# Fitting a nanobody to the helical face of a stress-response barrel protein

A proline sits exposed on a helix of this target, a stress-response A/B barrel domain-containing protein from Flammeovirgaceae. Its ring offers a small nonpolar surface among valines, histidines and lysines.

Target sequence: MINHTVLFKLKEETTATQKQELIDALQALGGKIDELKEIQVKENFSDRSKGFDVVLYSIFDSKADLESYQVHPAHVKVVGENVKPILADILVADIEY

Starting nanobody: QLQLVESGGGLVQAGGSMRLSCAASGSISKYVMGWHRQAPGKQRELVAAIYKENTAYDDSVKGRFTISRDNTKNTVYLQMNSLKVEDTAVYYCARLIPTILYDWYWGQGTQVTVSS

Predicted structure:
Amino acid sequence: MINHTVLFKLKEETTATQKQELIDALQALGGKIDELKEIQVKENFSDRSKGFDVVLYSIFDSKADLESYQVHPAHVKVVGENVKPILADILVADIEY
Amino acid sequence: QLQLVESGGGLVQAGGSMRLSCAASGSISKYVMGWHRQAPGKQRELVAAIYKENTAYDDSVKGRFTISRDNTKNTVYLQMNSLKVEDTAVYYCARLIPTILYDWYWGQGTQVTVSS
């Protein structure tokens, strides 16, 4: 099993609408990508977030399935349309269990 | 050096069809391939992407455009049906650079002009 966790830091000028569109577009990938077994995209409520306001939690059966997800055209579309325009920084944790 | 060469663009009447081709100088079978377009005064935007059997389309072209590939010819196609004046743009073939933020190798572009 693979847990893929992503923390997003958004540009200061990011609107509440843009943030919600990012959350919704990423969450919708769960219905479009078979390899993506679980996905949750939520706002980070920690006072230790260091400005990483949005968190994506996801589960895959294997590293190969994670790789397939990362190059899936639906994921490519969301990255180009919703992530890159508003992203200031990103942190990724991939763990096998 | 990867080279991507688009062809098949030109002038077409609204409601018509056109097929774009992209010849790659190297193998494309292991990569995400895409078509982007840039209309006058707008930013370049993804039109369609393909990886293996999976595709994605911009909502404005869904049902009208079809991306396909022939890996033995290292060629990507964009079939464009029911063309609208709004589809007027320079169309670029692209190969995804597999970084966390994605980047693309770009072709030189081919003009598509849809007249009313």
């Amino acid at each position: 099993m693979i847990n893929h966790t992503v923390l997003f830091k958004l540009k200061e000028e990011t609107t509440a609408t843009q943030k919600q569109e990012l959350i919704d577009a990423l969450q919708a990938l769960g219905g479009k990508i078979d390899e993506l077994k679980e996905i949750q995209v939520k706002e980070n409520f920690s006072d230790r977030s260091k400005g990483f306001d949005v968190v994506l939690y996801s589960i895959f059966d294997s590293k190969a399935d994670l790789e397939s997800y990362q190059v899936h055209p639906a994921h490519v579309k969301v990255v180009g349309e919703n992530v890159k325009p508003i992203l200031a920084d990103i942190l990724v944790a991939d763990i096998e269990y | 050096q990867l080279q991507l060469v688009e062809s098949g663009g030109g002038l077409v009447q609204a409601g018509g069809s056109m097929r774009l081709s992209c010849a790659a100088s190297g193998s494309i079978s292991k990569y995400v391939m895409g078509w982007h377009r840039q209309a006058p005064g707008k930013q370049r935007e993804l039109v369609a992407a393909i990886y293996k059997e999976n595709t994605a389309y911009d909502d404005s072209v869904k049902g009208r455009f079809t991306i396909s590939r022939d890996n033995t010819k290292n060629t990507v196609y964009l079939q464009m049906n029911s063309l609208k004046v709004e589809d007027t743009a320079v169309y670029y073939c692209a190969r995804l650079i597999p970084t966390i933020l994605y980047d693309w190798y770009w072709g030189q572009g081919t003009q598509v002009t849809v007249s009313s």

Numbering is sequential along each chain, with no antibody scheme. Residues numbered 67 to 92 below are the target's, and all others are the binder's. Initially, CDR2 covers the proline, P73, while CDR3 reaches from V76 toward K84 and I90. All structures and outcomes here are computed, and none is confirmed by experiment.

## 1. A56→F

A56→F in CDR2 makes a poorer predicted binder than the start. Alanine rests against target P73, and phenylalanine extends that contact to K77. However, binder N54 leaves H72 and P73, and K77 trades its salt bridge with binder D59 for one with D58. The larger ring may displace its neighbours.

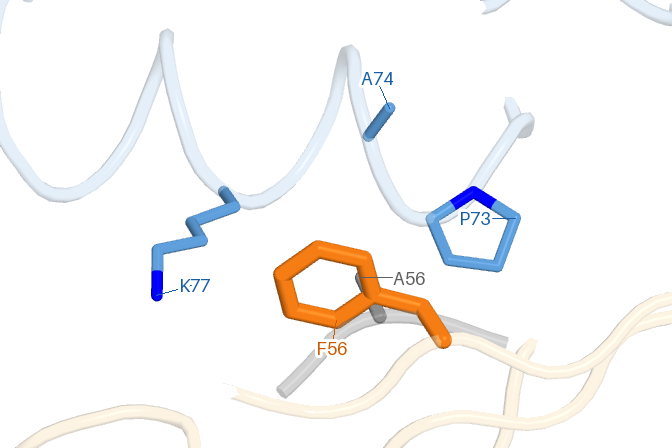
A56→F near target P73, A74 and K77, with the old side chain gray, the new one orange and target residues blue. Throughout, dashed lines are the polar contacts of just the one model drawn; the description keeps to bonds found in a majority of the models.

## 2. A49→Q, Y102→D, D103→I

With A49→Q in CDR2 and Y102→D and D103→I in CDR3, the design is a far poorer predicted binder. No reliable pose emerges. Y102 normally hydrogen-bonds to target H75 and the Q70 backbone while covering V76 and V79. Aspartate seems ill suited to those valines, though the other substitutions may contribute.

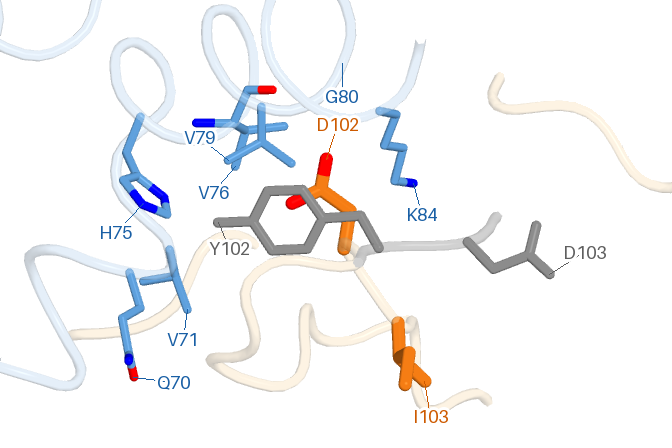
Y102→D and D103→I with target Q70, H75, V76, V79 and K84.

## 3. Y51→R

The CDR2 substitution Y51→R gives a poorer predicted binder. Tyrosine lies against target V71 and P73, whereas arginine forms a salt bridge with E67. The nanobody shifts, and its N54 loses H72 and P73. The new charge pair apparently cannot replace the ring's nonpolar contacts.

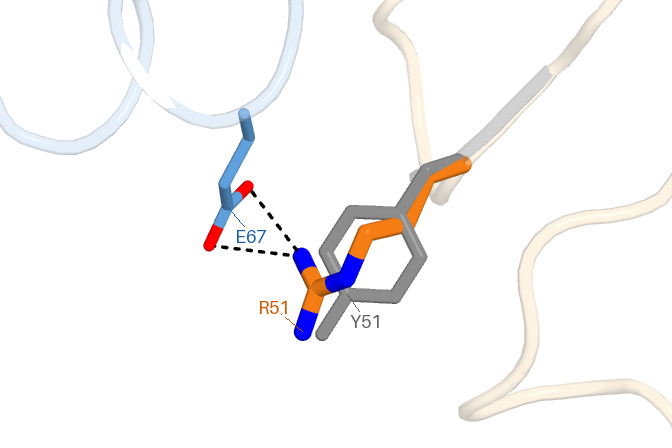
Y51→R with target E67, the old binder laid onto the new pose.

## 4. N54→H

Predicted binding is essentially unchanged by N54→H in CDR2, so the start remains the best design so far. Histidine touches target H72 and P73 just as asparagine does, suggesting some tolerance here.

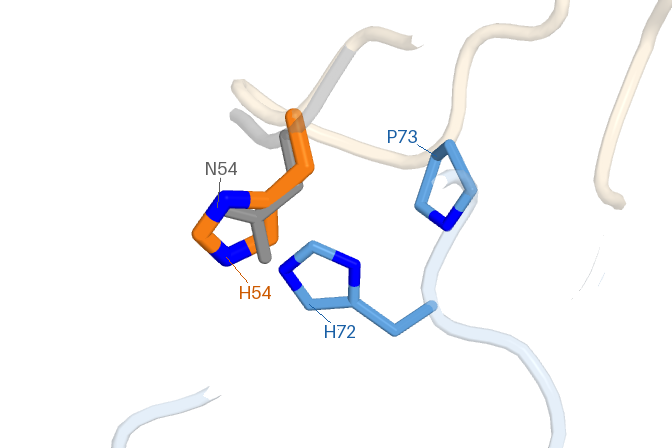
N54→H beside target H72 and P73.

## 5. V32→D, A49→T, T55→M

Combining V32→D in CDR1 with A49→T and T55→M in CDR2 yields a far poorer predicted binder. Its placement is uncertain. V32 originally meets target V71 and V76, while A49 and T55 only graze P73. Burying a charge against two valines is a plausible cause, but it is not tested alone.

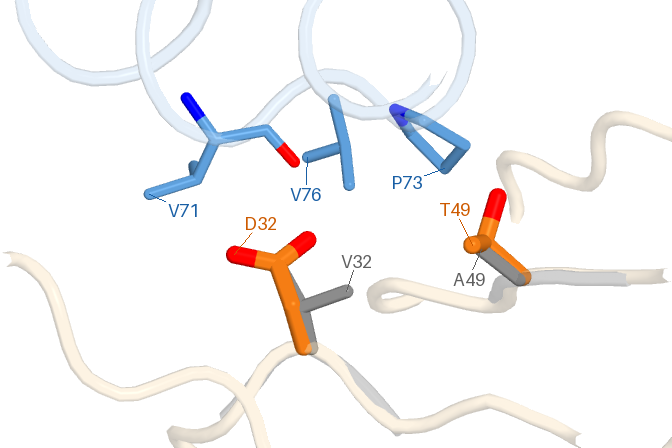
V32→D and A49→T laid onto the earlier pose, with target V71, P73 and V76.

## 6. A49→F, T55→R, Y102→F

A49→F, T55→R and Y102→F together make a much poorer predicted binder. Phenylalanine lacks the hydroxyl that Y102 can offer target Q70 and H75, and the two CDR2 substitutions add bulk near P73. Without a dependable pose, the contacts cannot tell us which matters.

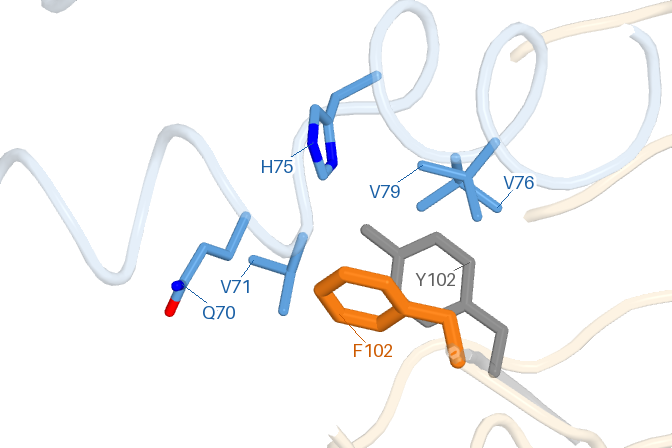
Y102→F with target Q70, V71, H75, V76 and V79.

## 7. Y51→K, T55→N, D58→S, D103→T

This design carries Y51→K, T55→N, D58→S and D103→T, and is a far poorer predicted binder. It cannot be placed with confidence. Serine removes a negative charge near target E81, which ought to help, but losing the ring over V71 and P73 may outweigh that relief.

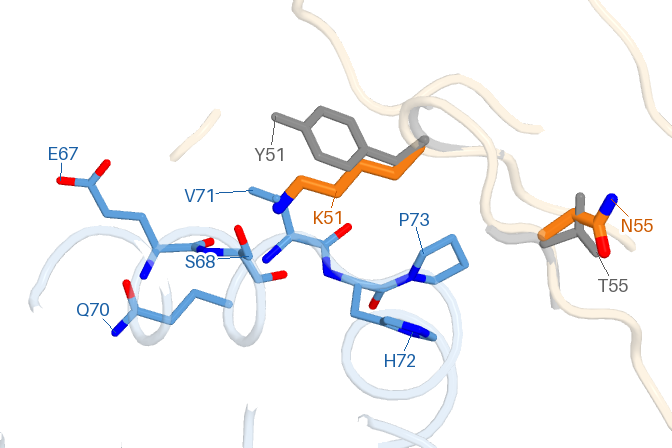
Y51→K and T55→N laid onto the earlier pose, with target E67, V71, H72 and P73.

## 8. I50→V, I100→L, L101→S, Y102→E

A far poorer predicted binder results from I50→V in CDR2 plus I100→L, L101→S and Y102→E in CDR3. The pose moves and position 100 leaves target I90. Serine gives up leucine's packing against K84 and L87, and glutamate retains only V79 among tyrosine's partners. CDR3 seems to have lost too much nonpolar surface.

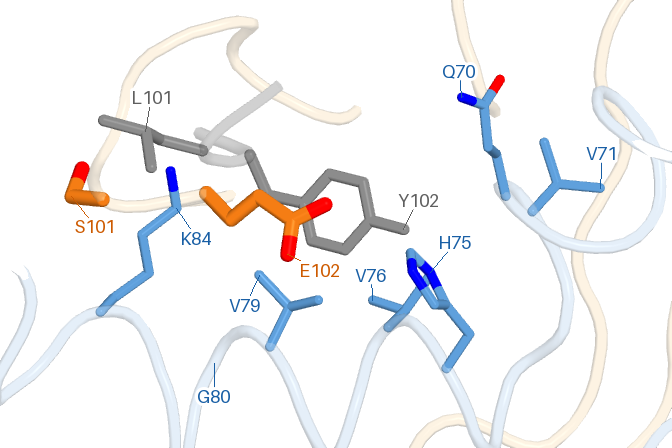
Y102→E and L101→S with target Q70, H75, V76, V79 and K84.

## 9. I50→V, N54→D, L96→H, Y102→L

With I50→V, N54→D, L96→H and Y102→L, the nanobody is a much poorer predicted binder. Both CDR2 positions keep their contacts. L102 still covers target V76 and V79 but loses the hydrogen bonds to Q70 and H75. Position 96 no longer brushes V76, and binder D59 loses its salt bridge to K77. Any of these losses could contribute.

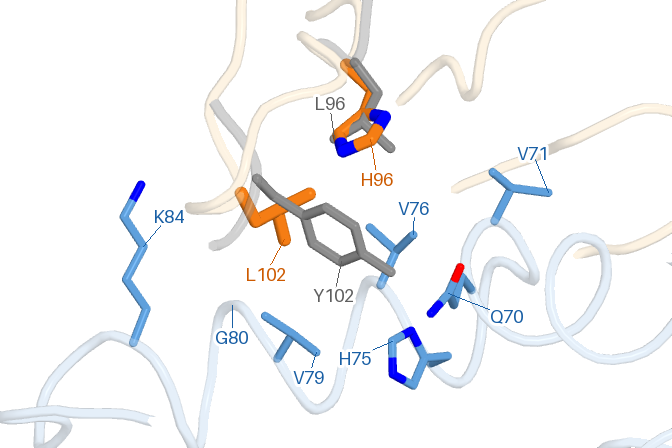
Y102→L and L96→H with target Q70, H75, V76 and V79.

## 10. Y51→Q

On its own, Y51→Q produces a poorer predicted binder. Like arginine, glutamine abandons target V71 and P73 for E67, and the pose shifts, taking binder N54 off H72 and P73. A new salt bridge from binder D103 to K84 does not compensate. Both results suggest that a ring at 51 helps seat CDR2.

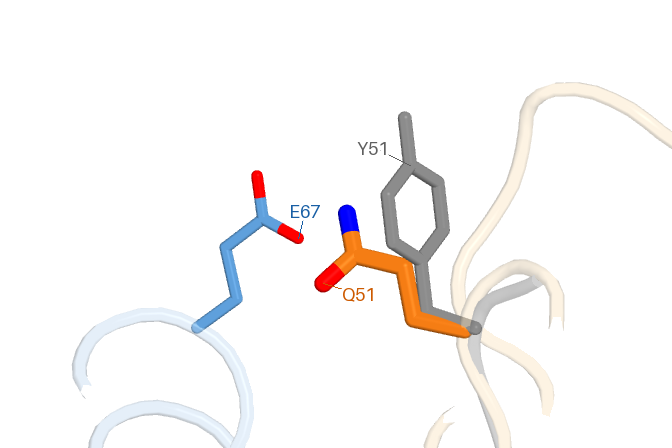
Y51→Q with target E67, the old binder laid onto the new pose.

## 11. A49→Y, Y51→F, N54→I, T55→S

Changing CDR2 by A49→Y, Y51→F, N54→I and T55→S makes a far poorer predicted binder. No trustworthy pose is found. All four positions originally lie near target P73, so crowding by tyrosine at 49 is possible, although this design cannot isolate it.

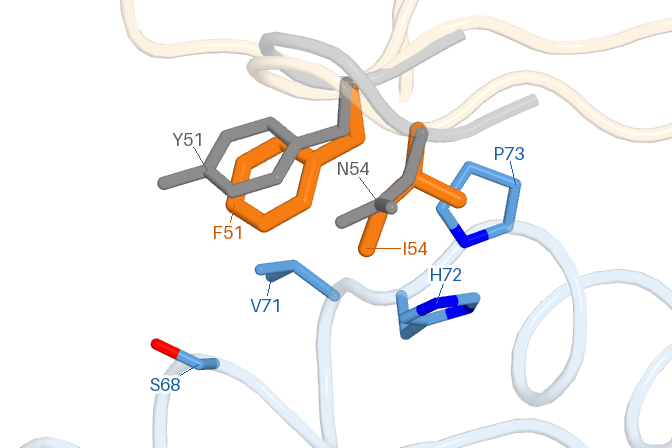
Y51→F and N54→I laid onto the earlier pose, with target S68, V71, H72 and P73.

## 12. Y57→D, I100→M, W104→I

Y57→D in CDR2, with I100→M and W104→I in CDR3, leaves a much poorer predicted binder. Methionine keeps target I90 and adds V92. Meanwhile, position 57 loses its backbone hydrogen bond to K77, and isoleucine fails to reach V76 as tryptophan does. Those losses probably outweigh the added packing.

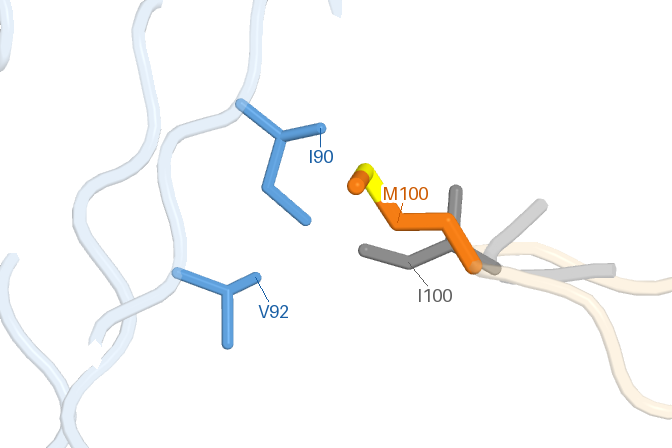
I100→M with target I90 and V92.

## 13. Y102→Q

Y102→Q alone gives a better predicted binder and is carried forward. Glutamine preserves the packing against target V76 and V79 and the backbone hydrogen bond to K84. It exchanges the bonds to Q70 and H75 for one to the V76 backbone. A neutral side chain that both packs and hydrogen-bonds may be what suits this spot, with or without a ring.

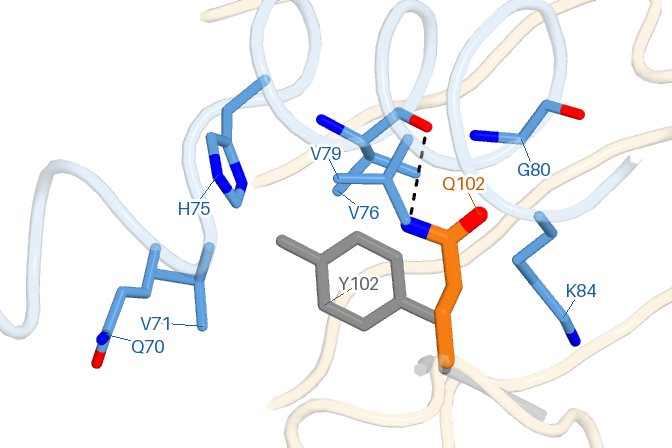
Y102→Q with target Q70, H75, V76, V79 and K84.

## 14. T55→A, I100→L, D103→G

Adding T55→A, I100→L and D103→G makes a poorer predicted binder than design 13. Positions 55 and 100 keep their contacts. In the best design so far, however, D103 forms a salt bridge with target K84, which glycine removes. Binder Y57 also loses its backbone bond to K77, so lost polar contacts are the likelier explanation.

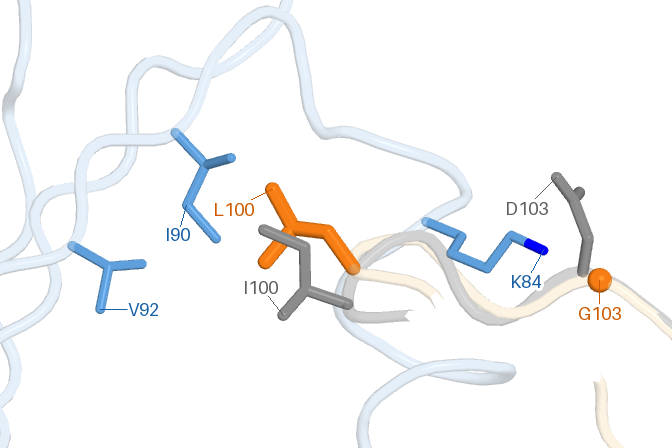
I100→L and D103→G with target K84, I90 and V92.

## 15. P98→K, L101→F, Q102→Y

In CDR3, P98→K, L101→F and the reversion Q102→Y produce a better predicted binder than design 13, and all three are kept. Lysine reaches target V71, where proline has no stable contact, and F101 maintains the backbone bond to K84. Y102 again bonds to the Q70 backbone and lies against Q70, H75, V76 and V79.

This broader coverage may offset the loss of binder Y57's and D59's bonds to K77. Because the substitutions arrive together, they do not show that tyrosine beats glutamine.

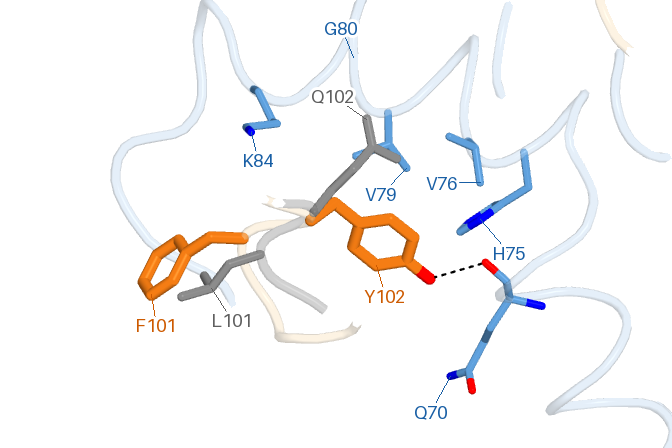
Q102→Y and L101→F with target Q70, H75, V76, V79 and K84.

## 16. Y51→D, T55→V, A56→V, D103→F

Against design 15, the combination Y51→D, T55→V, A56→V and D103→F is a far poorer predicted binder. Its pose is unresolved. It removes both the ring over target V71 and P73 and the salt bridge to K84, while enlarging a side chain beside P73 and K77. Each could be costly.

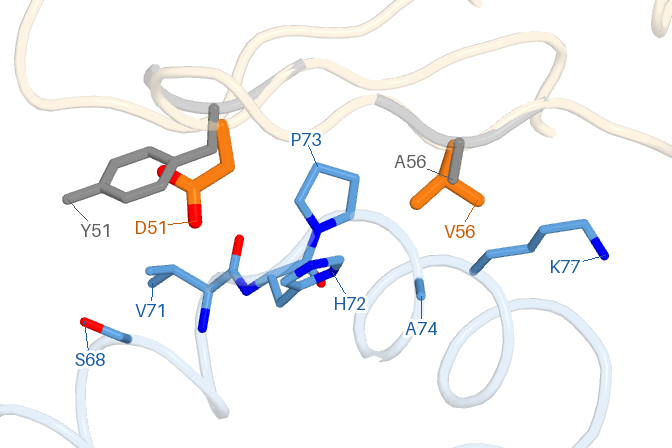
A56→V and Y51→D laid onto the earlier pose, with target V71, P73, A74 and K77.

## 17. Y51→F, N54→D, I97→S, I100→P

Y51→F and N54→D in CDR2, with I97→S and I100→P in CDR3, give a better predicted binder than design 15 and are all retained. F51 keeps target V71 and P73, so that packing needs no hydroxyl, and D54 keeps H72 and P73. Position 97 remains without a stable contact, and proline gives up I90.

Binder F101 now settles against V79, V83 and K84. Serine or proline may reshape the loop to allow this, but no single substitution can take the credit.

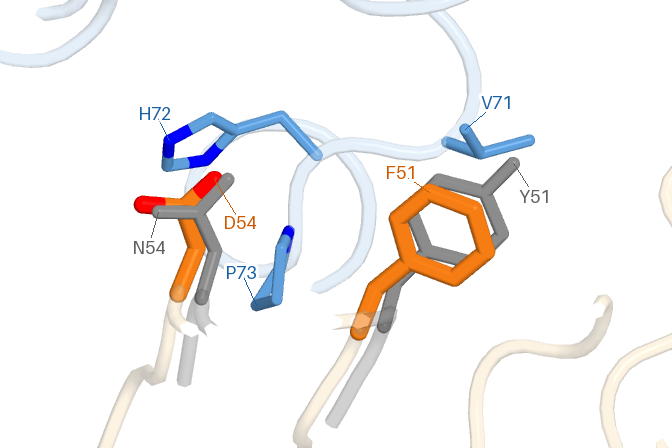
Y51→F and N54→D with target V71, H72 and P73.

## What this target wants

Design 17 is the overall best, a far better predicted binder than the start, with a confidently modelled interface. It carries Y51→F, N54→D, I97→S, P98→K, I100→P and L101→F.

Final nanobody: QLQLVESGGGLVQAGGSMRLSCAASGSISKYVMGWHRQAPGKQRELVAAIFKEDTAYDDSVKGRFTISRDNTKNTVYLQMNSLKVEDTAVYYCARLSKTPFYDWYWGQGTQVTVSS

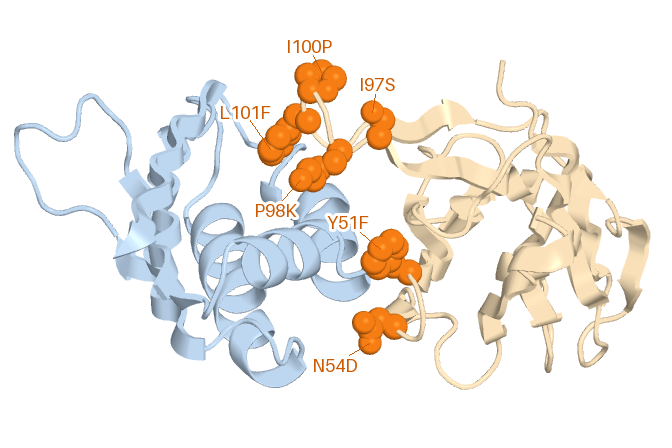
The final complex, target pale blue and binder pale orange, with side chains that differ from the start as orange spheres.

Around target V71 and P73, the predictions favor an aromatic ring at binder position 51 and a small residue at 56. Position 54 is more permissive, keeping its contacts as asparagine, histidine or aspartate.

Along the rest of the site, they favor nonpolar cover: binder V32, L96 and W104 against V76, and F101 across V79, V83, K84, L87 and I90. Position 102 does best with tyrosine or glutamine, which both pack and hydrogen-bond. Binder K98 adds a hydrogen bond to Q70, and D103 a salt bridge to K84.

The predictions argue against charged or flexible polar residues at 51 and a bulky ring at 56. Larger residues at 49, acids at 32 or 102, and loss of D103 or W104 also look unfavorable, though that evidence comes only from combined substitutions.